# Shaping a minibinder against the PRD domain of GlcT

Our target is the PRD domain of GlcT from Staphylococcus epidermidis.

Target sequence: LGEDHVVQAVIESVNIINESGLITDDKNLVVALTDHIIYAYKRLKQHQMITNPFVIETKHLYSNAYNVARKVIDKLNKTLDVHFPEDEIGFIALHIASNSEKLSIH

Starting minibinder: MSEKAKKVLELAKELKETAKEILKRAKGNPKFKDEYEKAKLALRVAKKAEKMDLSNEIQNEADVNYLEIVLKLMKEALEKVKSQ

Predicted starting complex, target first:
């Protein structure tokens, strides 16, 4: 099933996000990313294509979170040996932004 | 219409209403320039969601998650704008 790979991917993703300085409490982020990464990986392995029709808006709404999410996606691709589409950057960015004190309101 | 498709439309409507209220309250106020600009983008998101093809339930589920988060952030922005 690859559970160890998912755990490693989540740990690495959280480390990248913590190094960015965008969040102060990663507990909710860890839960959200674990769930998201599991389902995104499953979709990719089953060739179930989805899109993020809001990638452009997300990039402009939350540019800092988007840039960090790109780094996260690069790491996920290596750890899970896959190629997530760019649309996935937008979803990861939104999870980061929803847990960030620096991005949306401040 | 499926349950998730209905949820997409409900969230889009609420997001549109929230974004419009932010725009109204923050217009021309440099204190809330960031909230104003983000509300303009959120309004685009809501309008796109109202026109999307809703026949794919896997896609609908992802779009519900996205819209829920954006709506939450916009409701927080609205409360900030309303506090002054």
């Amino acid at each position: 099933l690859g559970e160890d790979h998912v755990v490693q991917a989540v740990i690495e993703s959280v480390n990248i996000i913590n190094e960015s300085g965008l969040i102060t409490d990663d507990k909710n982020l860890v839960v959200a990313l674990t769930d998201h990464i599991i389902y995104a990986y499953k979709r990719l392995k089953q060739h179930q294509m989805i899109t993020n029709p809001f990638v452009i808006e997300t990039k402009h709404l939350y540019s800092n979170a988007y840039n960090v999410a790109r780094k996260v996606i690069d790491k996920l691709n290596k750890t899970l040996d896959v190629h997530f589409p760019e649309d996935e950057i937008g979803f990861i960015a939104l999870h980061i932004a929803s847990n960030s004190e620096k991005l949306s309101i401040h | 219409m499926s349950e998730k498709a209905k949820k997409v439309l409900e969230l889009a409507k609420e997001l549109k209403e929230t974004a419009k209220e932010i725009l109204k309250r923050a217009k021309g106020n440099p204190k809330f320039k960031d909230e104003y600009e983000k509300a303009k983008l959120a309004l685009r998101v809501a309008k796109k969601a109202e026109k999307m093809d809703l026949s794919n339930e896997i896609q609908n589920e992802a779009d519900v998650n996205y819209l829920e988060i954006v709506l939450k952030l916009m409701k927080e922005a609205l409360e900030k704008v309303k506090s002054q």

The structures here are computed rather than measured, so every effect on binding is a prediction.

## The second and third helices of the binder

Let's begin with Glu35 to Trp, in the binder's second helix, where the glutamate has no lasting contact with the target. The predicted effect is neutral, and we keep the starting design as the parent sequence. The tryptophan rests against target Ser104 and Ile105 and hydrogen bonds to the Ser104 backbone, but these added contacts bring no evident benefit.

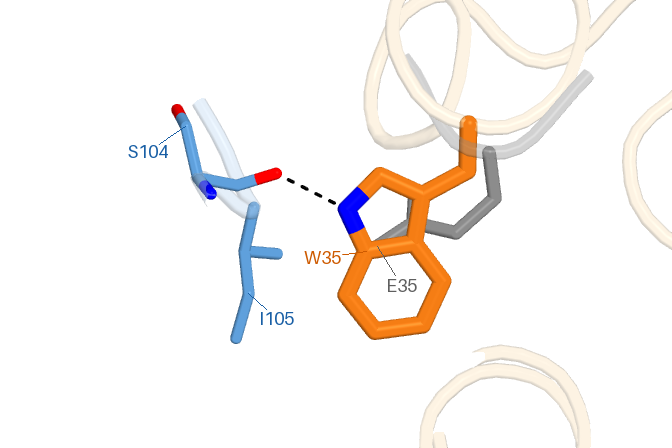
Glu35 to Trp beside target Ser104 and Ile105, with the old side chain in gray, the new one in orange and the target's residues in blue. The close-ups each come from a single predicted structure, whose polar contacts are dashed; the description keeps to bonds found in a majority of the models.

Next we combine Leu41 to Lys in the second helix with Asp63 to Met, Lys72 to Ala and Leu73 to Gln in the third. Leu41 lies against target His60 and Leu61, and Leu73 against target Tyr62, while the other two only graze the surface. The predicted effect is negative. This mutant cannot be placed reliably on the target, so we have no new contacts to read, though making two interface leucines polar is a plausible cause.

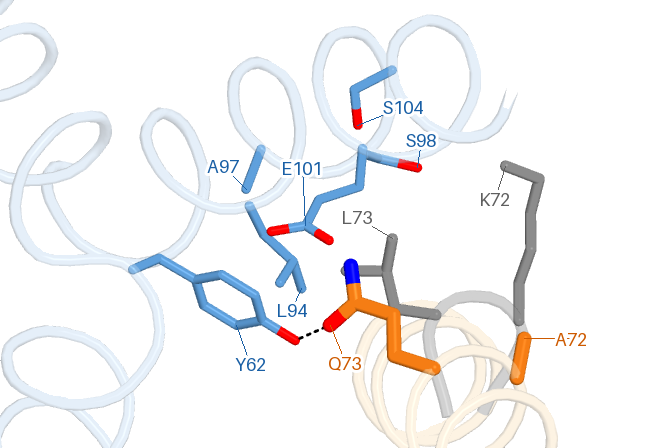
Leu73 to Gln and Lys72 to Ala, near target Tyr62, Leu94, Ala97 and Ser98.

Now take Phe32 to Leu, Val45 to Ile, Asp63 to His and Leu73 to His. Phe32 sits in a loop with no steady partner, and Val45 touches target Phe54 and Glu57. Asp63 skims target Thr51, Pro53 and Phe54, and Leu73 leans on target Tyr62.

Here the predicted effect is large and positive, and this mutant becomes the parent sequence. His73 hydrogen bonds to target Tyr62 while packing against it, Leu103 and Ile105. His63 hydrogen bonds to the backbone of target Thr51 and settles on Pro53 and Phe54. Ile45 keeps the valine's partners, and Leu32 stays out of contact. Histidine's ability to pack and hydrogen bond at once may be the reason, but we cannot divide the credit among four replacements.

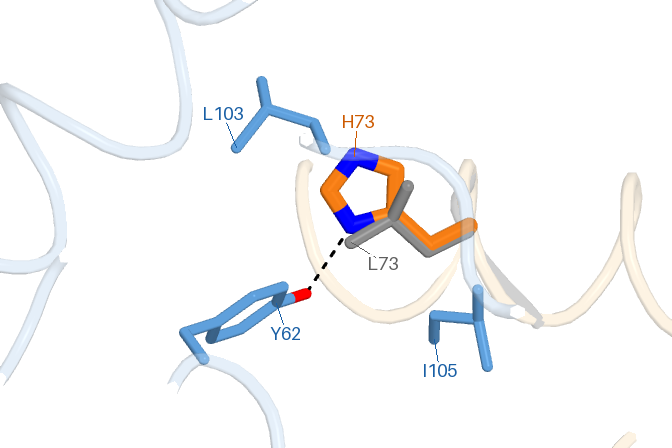
Leu73 to His with target Tyr62, Leu103 and Ile105, the old binder overlaid on the new pose.

What about larger rings, with Ile45 to Tyr, Lys48 to Trp, Val70 to Phe and His73 to Trp? Ile45 and Lys48 both touch target Phe54 and Glu57, and the lysine adds a salt bridge to Glu57 and a hydrogen bond to the target's Pro53 backbone. Val70 and His73 share target Tyr62.

The predicted effect is strongly negative. The binder shifts, the lysine's polar contacts and the hydrogen bond to target Tyr62 disappear, and both Phe70 and Trp73 meet target Leu94. Together, the rings may be too bulky for the earlier fit.

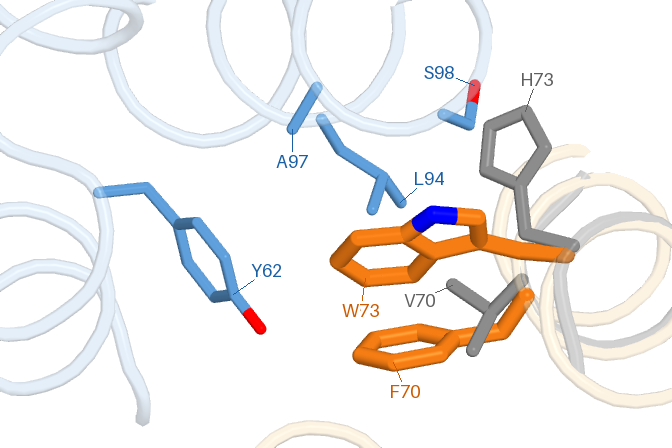
His73 to Trp and Val70 to Phe with target Tyr62, Leu94, Ala97 and Ser98, the old binder overlaid on the new pose.

Lys38 to Val alters a second-helix residue that touches target Leu61 and Ile105. We get essentially no predicted change, so the lysine stays. Valine keeps both partners and adds target His106, suggesting that nonpolar contact matters more here than charge.

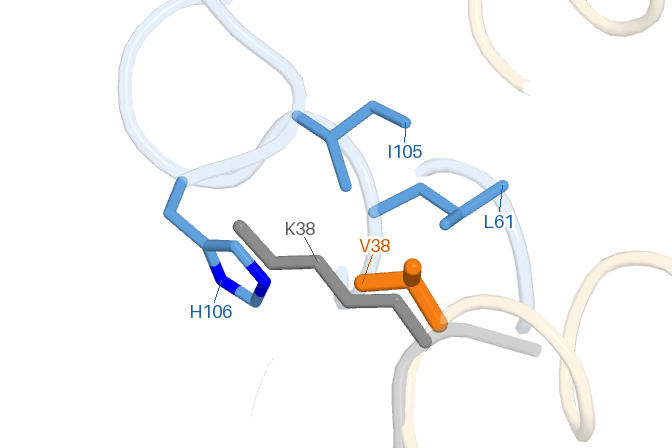
Lys38 to Val beside target Leu61, Ile105 and His106.

## Around target Phe54, Phe91 and Leu94

In the third helix, we pair Tyr66 to Phe with Ile69 to Tyr. Tyr66 nestles among target Phe54, Thr58 and Leu94, hydrogen bonding to Thr58, while Ile69 touches target Leu94 and Ser98. For this pair, the predicted effect is negative. Phe66 has no hydroxyl to offer target Thr58, and Tyr69 leaves target Leu94 to lie against Tyr62, Ala97 and Ser98, with a hydrogen bond to the Ala97 backbone. Binder Gln59 also loses its hydrogen bonds to target Thr51. Either replacement could be responsible.

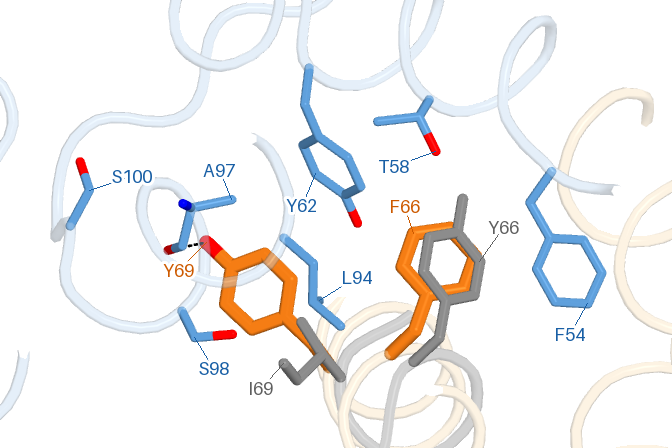
Tyr66 to Phe and Ile69 to Tyr among target Phe54, Thr58, Tyr62, Leu94, Ala97 and Ser98.

Near the start of that helix come Gln59 to Tyr and Ala62 to Pro. The glutamine touches target Ile50 and hydrogen bonds to Thr51, and the alanine sits on target Phe91. The predicted effect is neutral, and neither is kept. Tyr59 spreads over target Arg43, Gln48, Met49 and Ile50, and Pro62 meets target Ile50 and Phe91. Binder His63, however, comes away from target Pro53 and Phe54, so gains and losses may cancel.

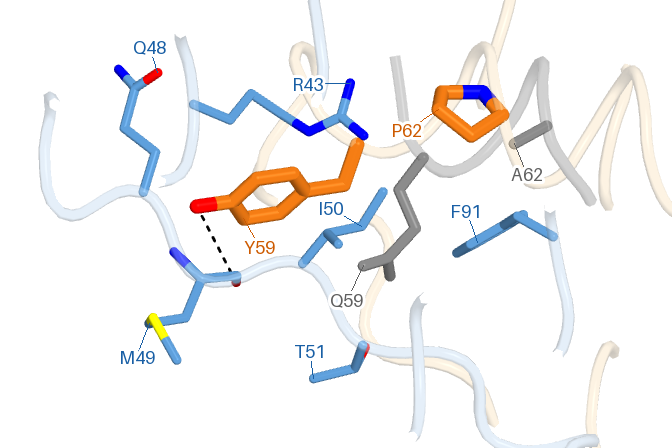
Gln59 to Tyr and Ala62 to Pro with target Arg43, Gln48, Met49, Ile50, Thr51 and Phe91.

Ala62 to Pro appears again, now with Ala49 to Ile. These alanines touch target Phe91 and Phe54, respectively. This time the predicted effect is negative. Each new side chain keeps its partner, but binder Lys48 loses packing against target Glu57, and binder Met52 leaves target Phe54. Since proline was tolerated before, crowding by isoleucine is a reasonable suspicion, though it is never tested alone.

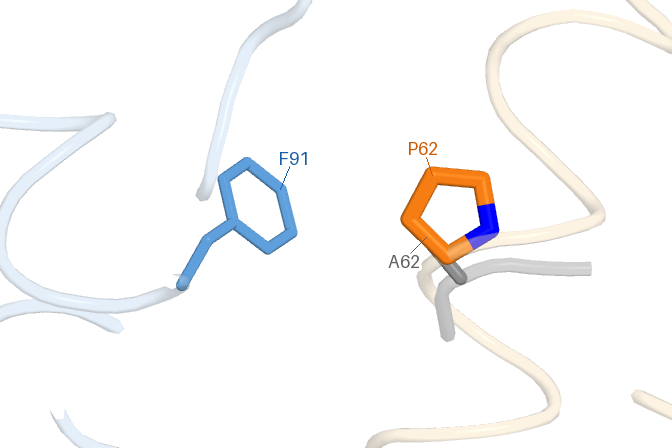
Ala62 to Pro next to target Phe91.

## From target Glu57 to the C-terminal tail

Consider Leu41 to Val, Arg44 to Glu, His63 to Thr and Val70 to Met. Leu41 touches target Glu57, His60 and Leu61, and Arg44 forms a salt bridge with that same glutamate. His63 engages target Thr51, Pro53 and Phe54, and Val70 meets target Tyr62.

The combination has a negative predicted effect. Val41 no longer reaches target His60, Glu44 has no steady partner, and Thr63 only brushes target Phe54, although Met70 adds target Leu61. Reduced packing and a like charge near target Glu57 could both contribute.

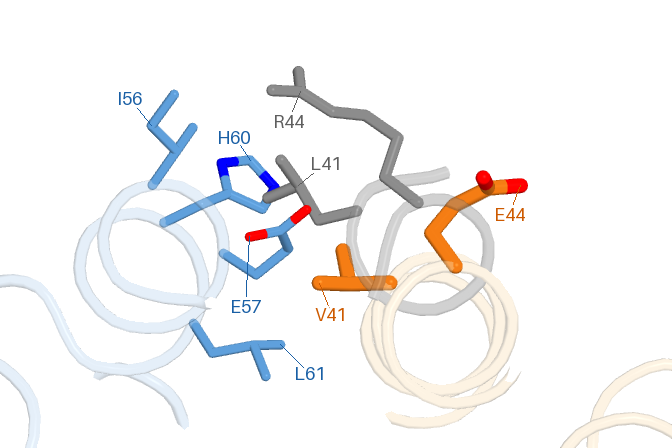
Leu41 to Val and Arg44 to Glu facing target Ile56, Glu57, His60 and Leu61.

His73 to Lys comes on its own. Recall that the histidine hydrogen bonds to target Tyr62 and also touches Leu103 and Ile105. The predicted effect is negative. Lysine still reaches target Tyr62 and Leu103, but the hydrogen bond and the Ile105 contact are gone. A compact polar ring seems to suit this spot better than a flexible charged chain.

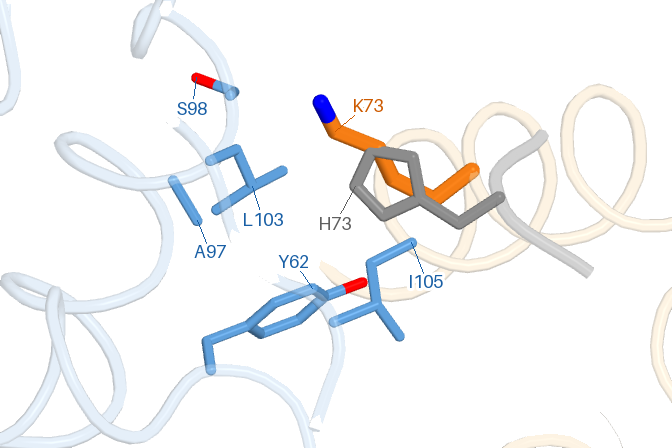
His73 to Lys with target Tyr62, Ala97, Ser98, Leu103 and Ile105.

Our next mutant carries Asp34 to Glu and His63 to Ser. Asp34, in the second helix, has no regular partner, whereas His63 bonds to the backbone of target Thr51 and covers Pro53 and Phe54. The predicted effect is positive, and both replacements enter the parent sequence.

The longer Glu34 reaches target His106 and hydrogen bonds to it, while Ser63 only grazes target Phe54. Binder Ile58 also picks up target Ile50. The gain might come from the added reach or from the smaller residue at 63; either way, the His63 contacts appear dispensable.

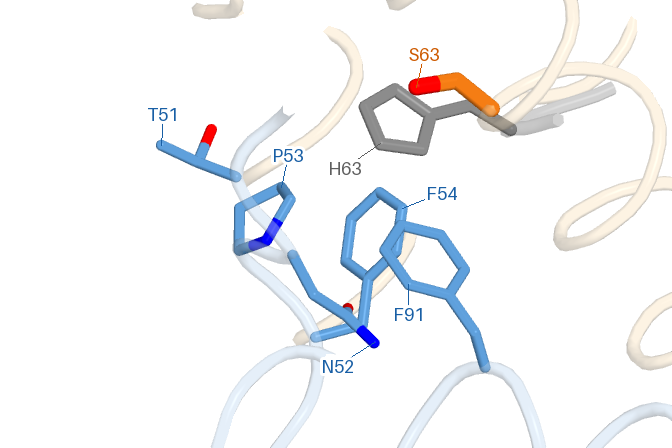
His63 to Ser near target Thr51, Asn52, Pro53, Phe54 and Phe91.

With Lys38 to Ser, we shorten a side chain that currently rests on target Leu61. A slightly negative predicted effect follows. Serine touches target Ile105 instead. Valine kept the Leu61 contact at no cost, so losing it may explain this small penalty.

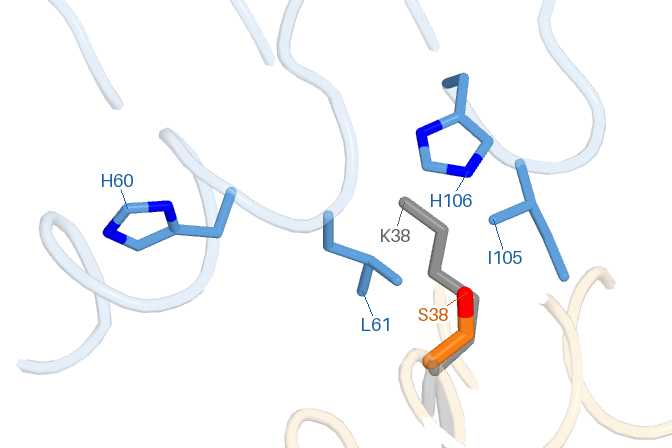
Lys38 to Ser with target His60, Leu61, Ile105 and His106.

Ile45 to Ser shortens another second-helix side chain, this one lying against target Phe54 and Glu57. The predicted effect is slightly positive, and the serine joins the parent sequence. It makes only glancing contact with those two residues, and binder Arg44 loses its salt bridge. Meanwhile, binder Met52 and Ser63 close onto target Phe54, and binder Gln59 onto target Pro53. Perhaps the smaller residue lets its neighbours settle against this loop.

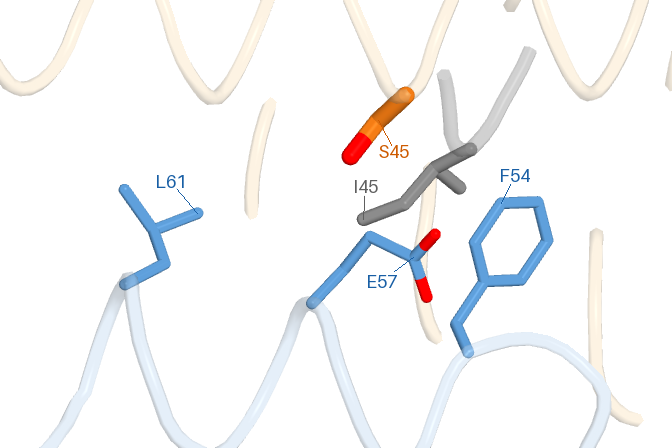
Ile45 to Ser beside target Phe54, Glu57 and Leu61.

## Around target Thr58 and Tyr62

Now we have Glu34 to Leu with His73 to Trp. In the current parent sequence, Glu34 merely brushes target Leu103, while His73 hydrogen bonds to target Tyr62 and packs against it, Ala97 and Leu103. The predicted effect is negative, and by a wide margin.

Leu34 finds target Ile105, and Trp73 spreads along the target's tail from Leu103 to His106, still touching Tyr62 but without the hydrogen bond. Binder Lys48 and Met52 both lose target Phe54. Extra contact with the tail seems a poor exchange for these losses.

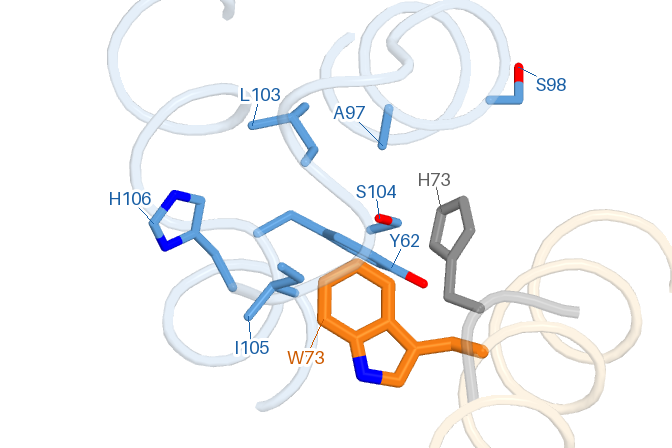
His73 to Trp with target Tyr62, Ala97, Ser98 and Leu103 through His106.

Tyr66 to Lys changes a residue that now touches target Phe54, Glu57, Thr58 and Leu94. This single replacement has a large negative predicted effect. No dependable bound arrangement emerges. The likely reason is that a broad ring covers this partly hydrophobic patch in a way that a slender, charged side chain cannot.

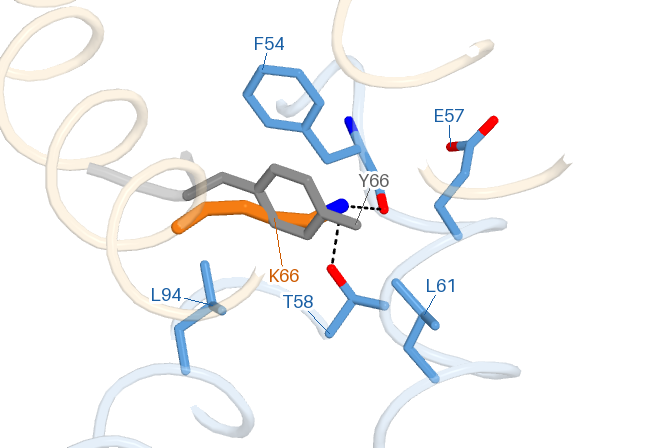
Tyr66 to Lys among target Phe54, Glu57, Thr58, Leu61 and Leu94.

Take Lys38 to Val, Leu41 to Met, Ala62 to Phe and His73 to Phe together. Lys38 touches target Leu61 and bonds to its backbone, Leu41 lies on target His60 and Leu61, Ala62 meets target Phe91, and His73 bonds to target Tyr62.

The predicted effect is strongly negative. Val38 and Met41 preserve the packing, Phe62 adds target His36, and Phe73 touches target Tyr62, Lys102 and Leu103, but both hydrogen bonds are lost. That fits the other replacements of His73, although added bulk at 62 may also hurt.

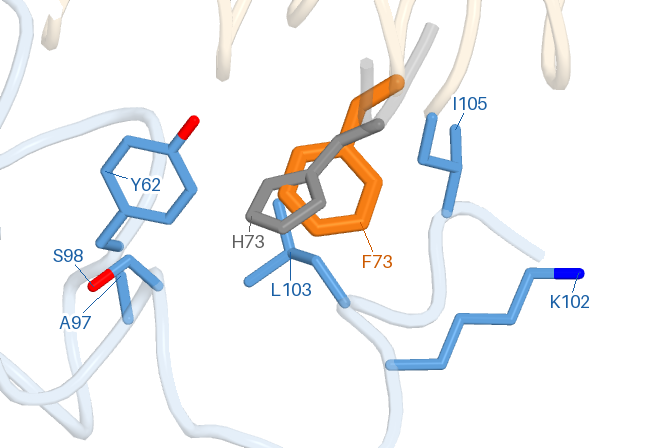
His73 to Phe with target Tyr62, Ala97, Ser98, Lys102, Leu103 and Ile105.

Another mutant combines Glu35 to Val, Lys38 to Gln, Tyr66 to Ile and Ile69 to Met. Glu35 has no stable contact, Lys38 holds target Leu61, Tyr66 spans target Phe54, Glu57, Thr58 and Leu94, and Ile69 touches target Leu94 and Ser98.

We see a large negative predicted effect, and the binder moves on the target. Val35 remains unengaged, Gln38 bonds to the backbone of target Ile105, and Met69 adds target Tyr62 and Ala97. Ile66 gains target Phe91 but gives up Glu57 and Thr58. Hydrophobicity alone may not substitute for the tyrosine, though the other replacements could share the blame.

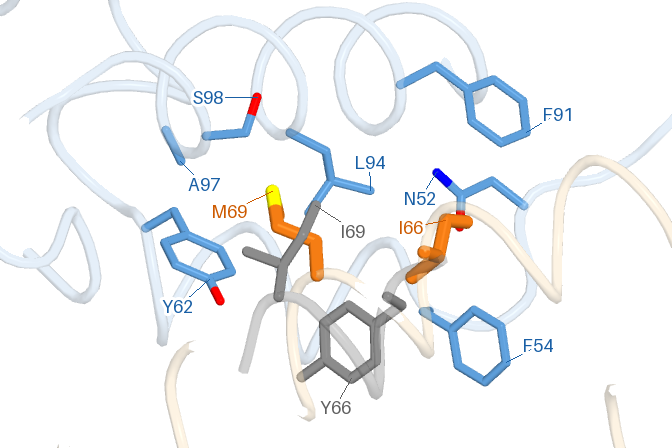
Tyr66 to Ile and Ile69 to Met with target Phe54, Tyr62, Phe91, Leu94, Ala97 and Ser98.

## The interface as a whole

The best design is the parent sequence that gained Ser45. Relative to the start, it carries Phe32 to Leu, Asp34 to Glu, Val45 to Ser, Asp63 to Ser and Leu73 to His, and their combined predicted effect is large and positive.

Final minibinder: MSEKAKKVLELAKELKETAKEILKRAKGNPKLKEEYEKAKLALRSAKKAEKMDLSNEIQNEASVNYLEIVLKHMKEALEKVKSQ

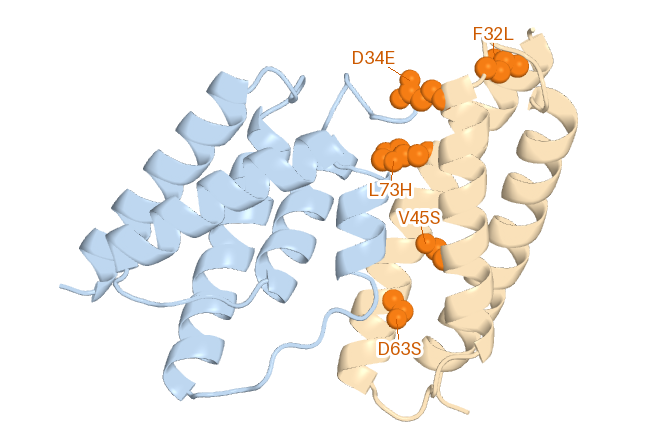
The final complex, with the target in pale blue, the binder in pale orange and the side chains that differ from the start as orange spheres.

So what does this target want? Most clearly, the predictions favor tyrosine at binder position 66, covering target Phe54, Thr58 and Leu94, and histidine at 73, packing against and hydrogen bonding to target Tyr62. Every mutant that gives up either one fares worse.

Around them, the favored design uses modest nonpolar side chains: Leu41 on target His60 and Leu61, Ala62 on target Phe91, Ile69 on target Leu94, Val70 on target Leu61 and Tyr62, and Met52 on target Pro53 and Phe54. Binder Lys48 supplies a salt bridge to target Glu57. None of these is tested alone, so their individual worth is less certain. The predictions also lean toward a residue at 38 that can reach target Leu61, and toward small serines at 45 and 63, though the gain at 45 is slight and that at 63 is shared with Glu34.

They argue against a flexible charged chain at 66 or 73, against loading the interface with several larger rings at once, and against gaining contact with the target's tail at the expense of packing around its Phe54 and the hydrogen bond to its Tyr62.